# Editing a minibinder against UDP-glucose 4-epimerase

The target is UDP-glucose 4-epimerase: MAEKVLVTGGAGYIGSHTVLELLEAGYSPMVIDNFHNAIRGGGSMPESLRRVQELTGRSVEFEEMDILDQTALQRLFKKHSFMAVIHFAGLKAVGESVQKPLDYYRVNLTGTIQLLEMMRAHGVKNLVFSSSATVYGNPQYLPLDEAHPTGGCTNPYGKSKFFIEEMIRDLAPSASAWAWNAVLLRYFNPIGAHASGCIGEDPQGIPNNLMPYVSQVAIGRREVLNVFGNDYDTEDGTGVRDYIHVVDLAKGHIAALRKLKEQCGCRIYNLGTGTGYSVLQMVQAMEKASGKKIPYKVVARREGDVAACYANPSLALKELGWSAALGLDRMCEDLWRWQKQNPSGFGTQA

Starting binder: DRFPFYDDNSYGDFEEYFGYGDDITDKQLFDFYDIRTELQKEFDYDASSDSPEARRKRKEIRRQLRQKFKDKHGIESKLLDDF

Co-folded model of the target and the binder:
């Protein structure tokens, strides 16, 4: 009998790739999503998940739901016996969080508290939480390991991730009769797409991330890439980040589920490659993958931008048996295949 | 750091100056970056610094950028000035 896993926010970019990996690993995913970051596609099923079903030949259970709806959550937990919860749901737009901080704290913090309370009430003790390297704030040293201080966040989005980590860390040792197990996954920069080209990142409007913007320049939807400074203390002067293939990231969640079965208590892992790439290296790799020139213009640095940021991923290798397997060329090839097959993302654009 | 550089969601920074939700054209976005680049050069501003001097320059750069962009495109910031 396949173990049932609740996936909040499972129709999004990382979520849909994780749902695919759950199916391939023999789990039974139950997805809830409120379509804040997902496309309906013309039916009740999110388009990303409809394509996951086609790719795998397997069914995905889905229900449209807001995690703030306690009545709906209670009904869901009464209907299903979940082995674990993978919690992706939340608001994710950094700039919006500055403008609407209470909305961010309500959805991200209150939503998580309600989810945790529902888990406890129904005997579900295993959690995987989608955290972020943003909890580290400005790096004091590199590579970033899990011993690095947290809490230097400057915006409500980042603070919500930090506060959720602290809540879970406080919760796990507090219950002598109730043994919580939680794996907190601190993502570095996910890029790429499933090798099929059928699912990928679908930003609405101007992309918030480098590589979707680069791919939109390559396919001709945008004229030029802006490179935010070229005078950093790095080899080519441009910023250096740890980019990780979204499929590797998704497999990290499968490894986290296996760790939860050890009744591990609260564990925290970086999900990154340990390799930094500059903006210009990413451009060059995308030019190689696409066969297109990607014109760029150097503009002034972003405020608070740092020269370099990348993970020490060794703890995940030691304790989860997980490491990133897909390199830069695959990240860009898979991203380009997604973009080329889906010039306007999941929806038909007018 | 308001924009985590290695994780999700942090390529552009227009929203840090004007707030989230505006639908601006690519031309307007390029003008925004041109104005910001020119102002940072004018003020000899170190965008990576959080020194008292850098904070003062940043506040004035943001004020002038918002005014110049409003003058050119008619778009006002949805954010209050720095407090």
């Amino acid at each position: 009998m396949a173990e049932k896993v609740l996936v909040t926010g499972g129709a999004g970019y990382i979520g849909s790739h994780t749902v695919l990996e759950l199916l391939e690993a023999g789990y039974s995913p139950m997805v809830i999503d409120n379509f804040h970051n997902a496309i309906r596609g013309g039916g009740s099923m999110p388009e990303s998940l409809r394509r996951v079903q086609e790719l795998t030949g397997r069914s995905v259970e889905f229900e449209e739901m807001d995690i703030l709806d306690q009545t709906a959550l209670q009904r869901l937990f009464k209907k299903h016996s979940f082995m674990a919860v993978i919690h992706f749901a939340g608001l994710k737009a950094v700039g919006e969080s500055v403008q609407k901080p209470l909305d961010y704290y309500r959805v991200n913090l209150t939503g998580t508290i309600q989810l945790l309370e529902m888990m406890r009430a129904h005997g579900v003790k295993n959690l995987v939480f989608s955290s972020s390297a943003t909890v580290y704030g400005n790096p004091q040293y590199l590579p970033l390991d899990e011993a690095h201080p947290t809490g230097g966040c400057t915006n409500p989005y980042g603070k919500s991730k930090f506060f959720i980590e602290e809540m879970i860390r406080d919760l796990a040792p507090s219950a002598s009769a109730w043994a919580w197990n939680a794996v907190l996954l601190r993502y570095f920069n996910p890029i790429g797409a499933h090798a099929s080209g059928c699912i990928g990142e679908d930003p609405q409007g101007i992309p918030n991330n480098l590589m979707p913007y680069v791919s939109q320049v390559a396919i001709g939807r945008r004229e030029v890439l802006n490179v935010f400074g070229n005078d950093y203390d790095t080899e080519d002067g441009t910023g250096v980040r740890d980019y990780i293939h979204v499929v590797d990231l998704a497999k990290g969640h499968i490894a986290a589920l296996r760790k939860l079965k050890e009744q591990c208590g609260c564990r925290i892992y970086n999900l990154g490659t340990g390799t930094g790439y500059s903006v210009l290296q990413m451009v060059q790799a995308m030019e190689k993958a696409s066969g297109k020139k990607i014109p760029y213009k150097v503009v002034a640095r972003r405020e608070g931008d740092v020269a370099a940021c990348y993970a020490n991923p060794s703890l995940a290798l030691k304790e989860l048996g997980w490491s990133a397997a897909l390199g830069l060329d695959r990240m860009c090839e898979d991203l380009w295949r997604w973009q080329k097959q889906n010039p306007s993302g999941f929806g038909t654009q007018a | 750091d308001r924009f985590p550089f290695y994780d999700d969601n942090s390529y552009g920074d227009f929203e840090e100056y004007f707030g989230y939700g505006d639908d601006i054209t690519d031309k307007q976005l390029f003008d925004f970056y041109d104005i910001r680049t020119e102002l940072q050069k004018e003020f000899d501003y170190d965008a990576s610094s959080d020194s008292p001097e850098a904070r003062r320059k940043r506040k004035e750069i943001r004020r002038q950028l918002r005014q110049k962009f409003k003058d050119k495109h008619g778009i006002e910031s949805k954010l209050l000035d720095d407090f």

All structures and binding effects described here come from computation, and none has been measured.

## Asp26 to Ile and Asp34 to Lys

What happens when the binder's second helix gives up two acids? Predicted affinity falls sharply, so the starting design remains the reference, the best design so far. Asp26 and Asp34 form salt bridges with target Arg222 and Lys297, and the variant has no reliable placement. Removing both negative charges and putting a lysine near Lys297 probably spoils the charge match.

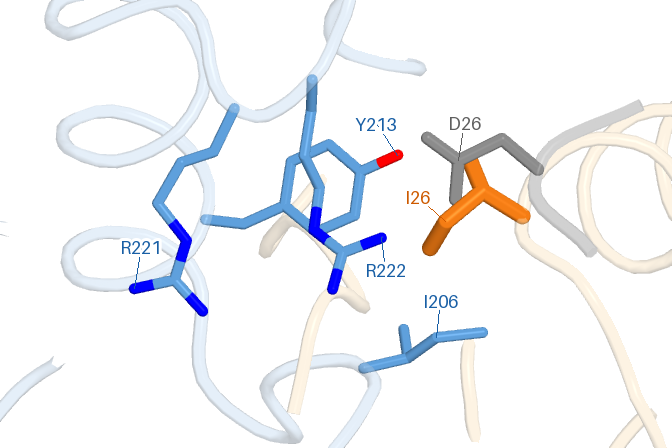
Asp26 to Ile, overlaid on the earlier pose, with the old side chain gray, the new one orange and target residues, including Arg221 and Arg222, blue. Throughout, dashed lines are the polar contacts of just the one model drawn; the text goes by what most predictions agree on, which may be fewer bonds.

## Ala47 to Met and Arg58 to Lys

How does a larger loop residue fare alongside a different base in helix 3? The calculation strongly disfavors the pair. In the reference, Ala47 lies against target Arg301 and shares a backbone hydrogen bond with Gly304, while binder Arg58 touches target Glu303. Methionine may crowd the loop, but the variant's pose is too uncertain to tell.

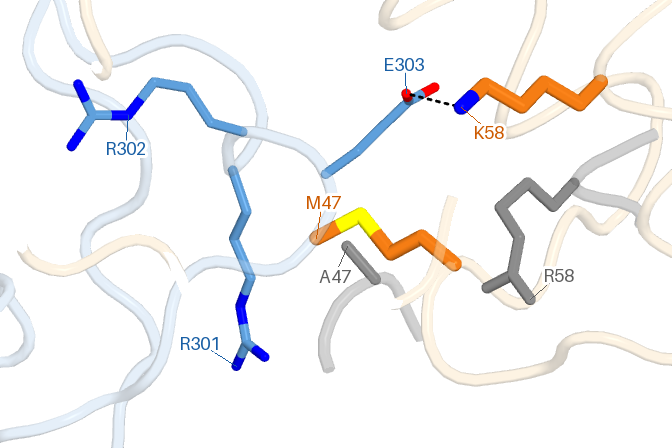
Ala47 to Met and Arg58 to Lys, with target Arg301, Arg302 and Glu303.

## Asp34 to Asn and Asp46 to Glu

Do two conservative edits matter? Computed binding goes down steeply, and no dependable pose emerges. Binder loop residue Asp46 only grazes target Arg301, so suspicion falls on Asn34, which cannot keep the salt bridge to target Lys297.

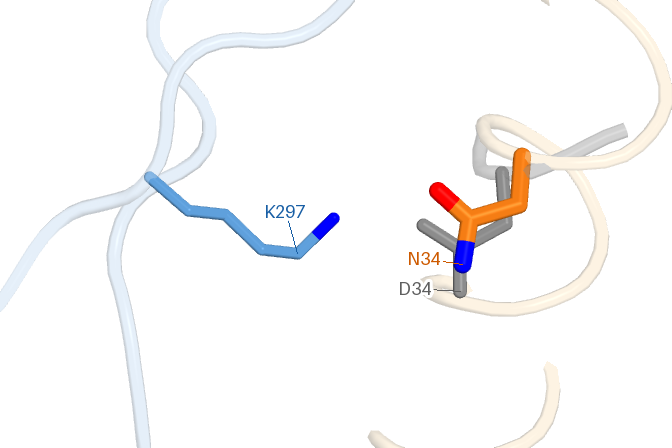
Asp34 to Asn beside target Lys297.

## Glu16 to Tyr and Phe83 to Tyr

What do tyrosines in helix 1 and at the chain's end bring? Predicted affinity rises, and both edits enter the reference. Where Glu16 only brushes the target, Tyr16 rests against its Val94, Gly95 and Val98. Tyr83 also reaches Val98, whereas Phe83 has no stable contact. An aromatic ring plausibly suits this nonpolar patch better than an acid, though either edit could supply the gain.

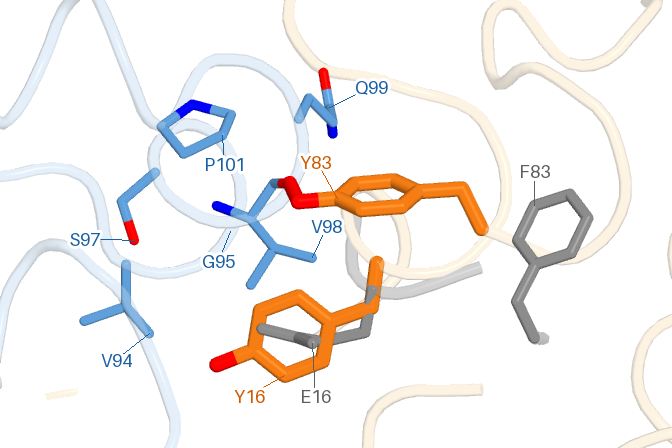
Glu16 to Tyr and Phe83 to Tyr, with target Val94, Gly95 and Val98.

## Tyr11 to Thr and Thr37 to Ile

Can branched side chains serve at these loop and helix 2 positions? The step is predicted to be severely damaging. Tyr11 nestles among target Leu210, Tyr213, Leu225 and Phe228 and hydrogen-bonds to the Asn226 backbone. Binder Thr37 bonds to the backbone of target Ala300. The variant cannot be placed reliably, perhaps because threonine underfills the pocket and isoleucine lacks a hydroxyl.

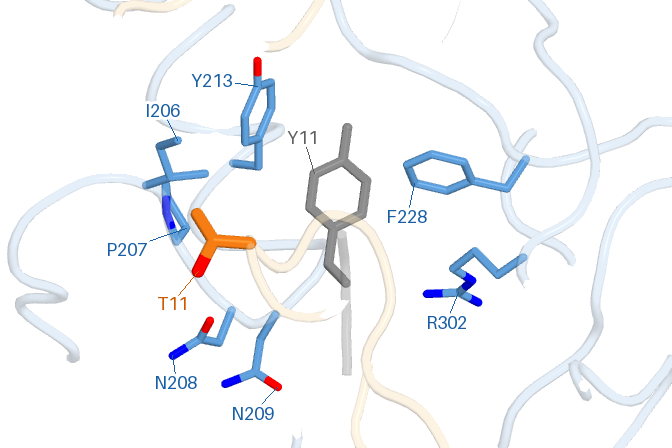
Tyr11 to Thr, overlaid on the earlier pose, with target Asn208, Tyr213 and Phe228.

## Phe3 to Thr and Asp8 to Ala

What if two side chains in the binder's opening loop shrink? Computed binding drops far below the reference. Phe3 contacts target Thr154, Glu303 and Gly304, and binder Asp8 touches target Cys309, but their replacements only skim the surface. The binder shifts, and its Ser10 and Tyr11 lose backbone hydrogen bonds, suggesting that this loop works as a unit.

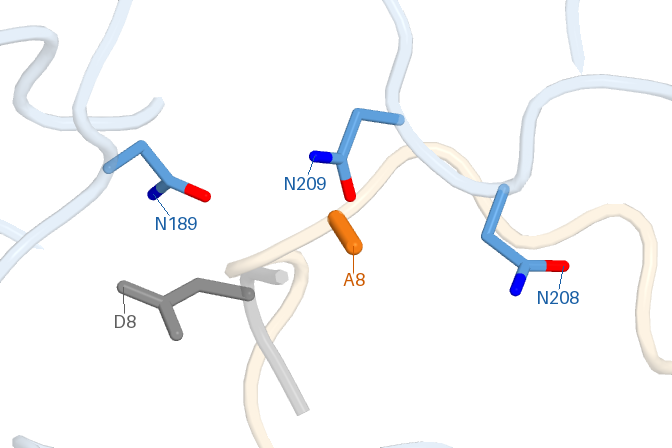
Asp8 to Ala near target Asn189, Asn208 and Asn209, with the old binder overlaid on the new pose.

## Arg2 to Ile and Ala47 to Tyr

How does the binder take an isoleucine and a tyrosine in separate loops? Predicted affinity falls a long way, leaving no trustworthy pose. Arg2 sits near target Lys159, so removing its charge might be expected to help. Bulk at binder position 47, beside target Arg301, is the likelier problem, as with methionine.

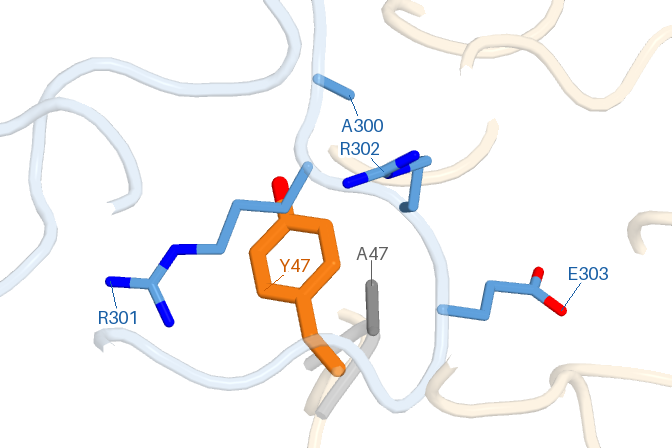
Ala47 to Tyr, with target Ala300 through Glu303.

## Ser10 to Lys and Asp34 to Ser

What follows from adding a base to the opening loop and removing an acid from helix 2? The calculation heavily disfavors it. The pose moves, Lys10 lacks Ser10's backbone hydrogen bond to target Arg302, and Ser34 has no lasting contact. The bridge to target Lys297 again looks important, although Asp34 is not changed alone.

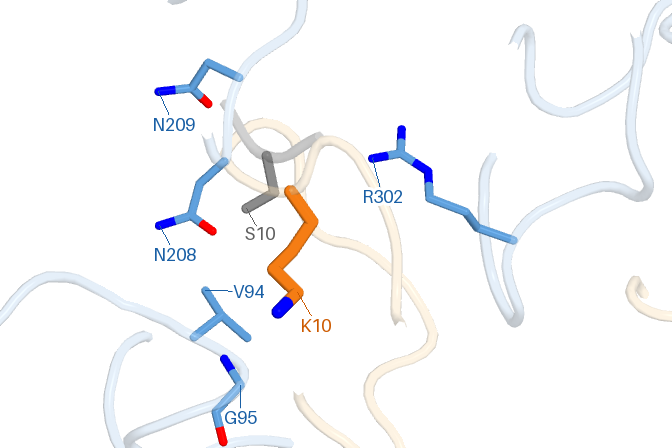
Ser10 to Lys, with target Val94, Asn208 and Arg302.

## Phe30 to Asn and Gln40 to Tyr

Suppose helix 2 loses one ring and gains another: what changes? Computed binding goes up, making this the reference. Phe30 leans on target Val224 and Asn226, whereas Asn30 hydrogen-bonds to Asn226. Binder Tyr40 keeps glutamine's contact with target Ala300 and adds a hydrogen bond to Glu303, which binder Tyr45 now bonds to as well. These polar contacts may outweigh those lost elsewhere.

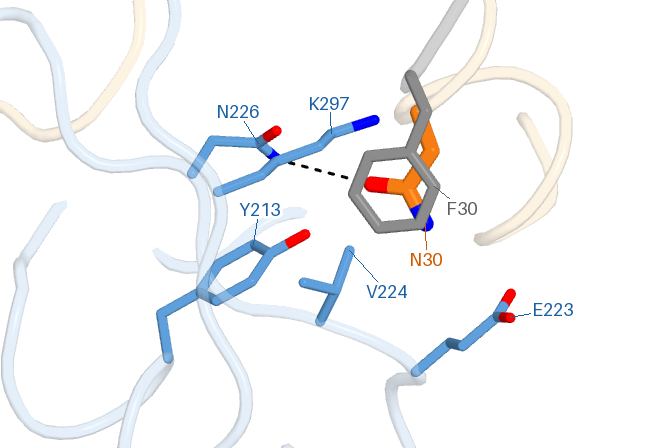
Phe30 to Asn beside target Val224 and Asn226.

## Phe5 to His and Asp26 to Glu

What do a polar ring in the opening loop and a longer acid in helix 2 do? They are predicted to be tolerated, with no clear gain, so the reference stays. His5 retains phenylalanine's contacts with target Gly137, Asn138 and Thr154 and adds hydrogen bonds. Binder Glu26 still touches target Arg222 but loses the salt bridge. Gains and losses may cancel.

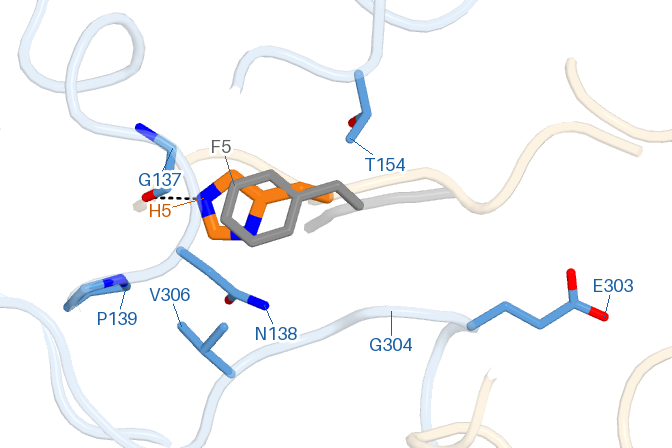
Phe5 to His, with target Gly137, Asn138 and Thr154.

## Tyr40 to Glu and Arg58 to Leu

How does a more negative charge across helices 2 and 3 fare? Predicted affinity falls. Glu40 still meets target Ala300 but loses tyrosine's hydrogen bond to Glu303, and binder Leu58 hardly reaches that glutamate. The target's acid probably prefers a hydrogen-bond donor and a positive charge as neighbors.

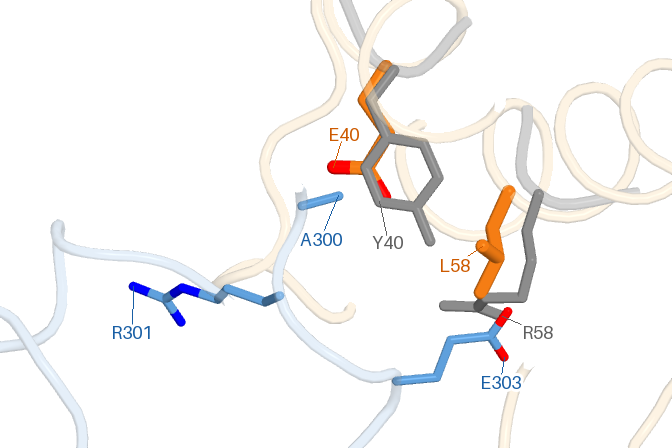
Tyr40 to Glu and Arg58 to Leu, with target Ala300, Arg301 and Glu303.

## Tyr6 to Glu and Asp26 to Lys

What about an acid in the opening loop with a charge reversal in helix 2? Computed binding goes down markedly. Tyr6 lies against target Asp305, while Glu6 makes only glancing contacts there. Binder Lys26 touches target Arg221 and Arg222, without the former salt bridge. Each edit brings like charges together, so either could be responsible.

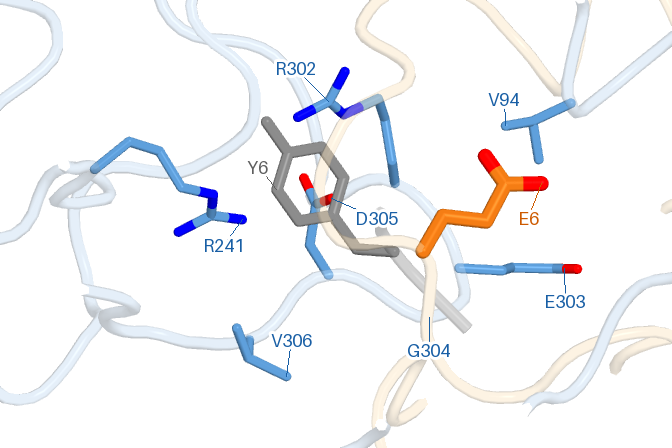
Tyr6 to Glu, with target Arg241, Glu303 and Asp305.

## Pro4 to Tyr and Leu79 to Gly

Does it matter if one terminal loop gains bulk and the other sheds it? Predicted affinity is about level, and neither edit is kept. Tyr4 meets target Val98 and Thr154 in place of proline's partner, Glu303. Binder Gly79 largely gives up leucine's contact with target Gln99. Neither original contact appears essential.

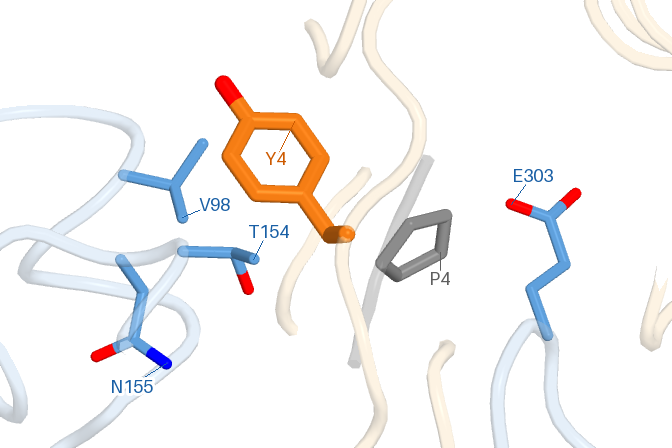
Pro4 to Tyr, with target Val98, Thr154 and Glu303.

## Phe5 to Leu and Asn9 to Asp

How does the opening loop respond to a leucine and another acid? The pair is predicted to be advantageous and joins the reference. Leu5 keeps contact with target Gly137 and exchanges Asn138 and Thr154 for Val306. Binder Asn9 is only loosely engaged, but Asp9 settles against target Asn189, Asn209 and Tyr243, hydrogen-bonding to Asn209 and, through its backbone, to Asn189 and Leu210. This closer seating may explain the gain, though the edits are not separated.

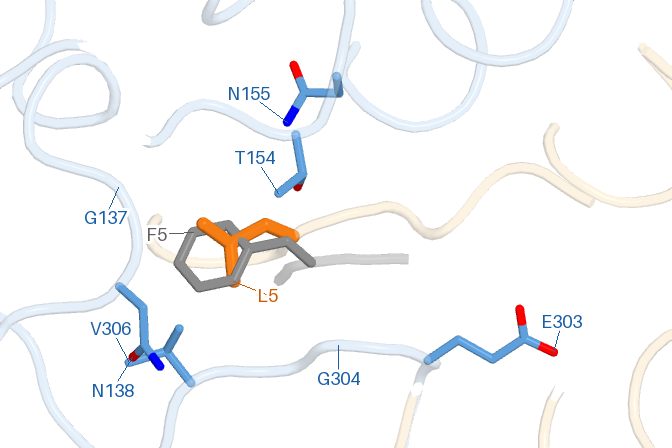
Phe5 to Leu, with target Gly137, Asn138 and Val306.

## Tyr11 to Lys and Asp82 to Ile

Can lysine replace a loop tyrosine while the tail loses an acid? The calculation disfavors this by a wide margin. The binder shifts, and Lys11 touches target Ile206 instead of filling tyrosine's pocket. Binder position 82 has no stable contact before or after, which points to the lost ring as the probable cause.

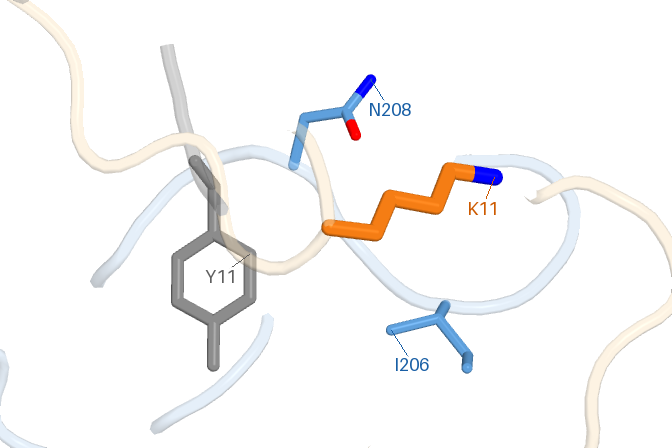
Tyr11 to Lys near target Ile206 and Asn208, with the old binder overlaid on the new pose.

## Pro4 to Val and Leu79 to Met

What do nonpolar swaps in the terminal loops achieve? Computed binding is essentially unchanged, and the reference stands. Val4 only brushes target Glu303, against which proline rests, while binder Met79 preserves the contact with target Gln99. Both positions again seem permissive.

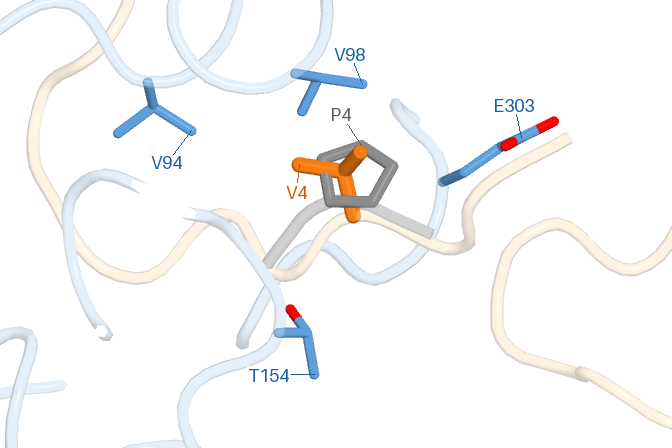
Pro4 to Val, with target Val94, Val98, Thr154 and Glu303.

## The resulting design

The best design carries Phe5 to Leu, Asn9 to Asp, Glu16 to Tyr, Phe30 to Asn, Gln40 to Tyr and Phe83 to Tyr. Its predicted binding is far better than the start's, and its interface is modelled with confidence.

Final binder: DRFPLYDDDSYGDFEYYFGYGDDITDKQLNDFYDIRTELYKEFDYDASSDSPEARRKRKEIRRQLRQKFKDKHGIESKLLDDY

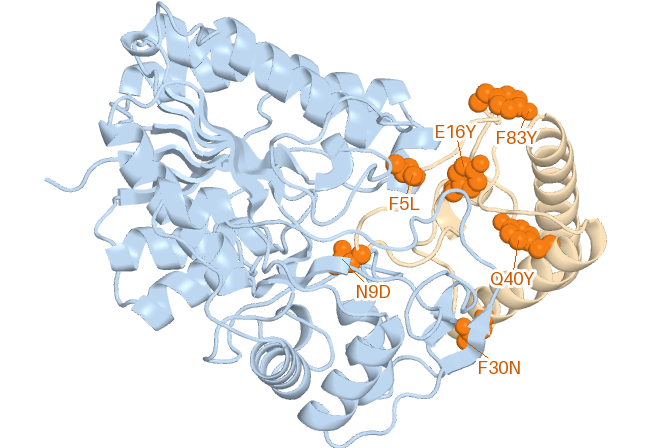
The final complex, with the target pale blue, the binder pale orange and side chains that differ from the start as orange spheres.

## What this target wants

The predictions favor a closely seated opening loop, with binder Tyr11 in the pocket formed by target Leu210, Tyr213, Leu225 and Phe228, binder Asp9 bonded to target Asn209, and binder Tyr6 against target Asp305. In helix 1 they favor a tyrosine at position 16, beside target Val98.

Along helix 2, the favored designs have acids at 26 and 34, facing target Arg222 and Lys297, and an amide at 30 for target Asn226. They surround target Glu303 with hydrogen-bond donors and positive charge, including binder Tyr40 and Arg58.

Binder positions 4, 5 and 79 appear to accept varied side chains. The calculations argue against removing the Tyr11 ring or either of those helix 2 acids, enlarging Ala47, trimming Phe3 and Asp8 together, or introducing charge at 6 or 10. Because every step pairs two edits, these preferences for individual positions remain inferences.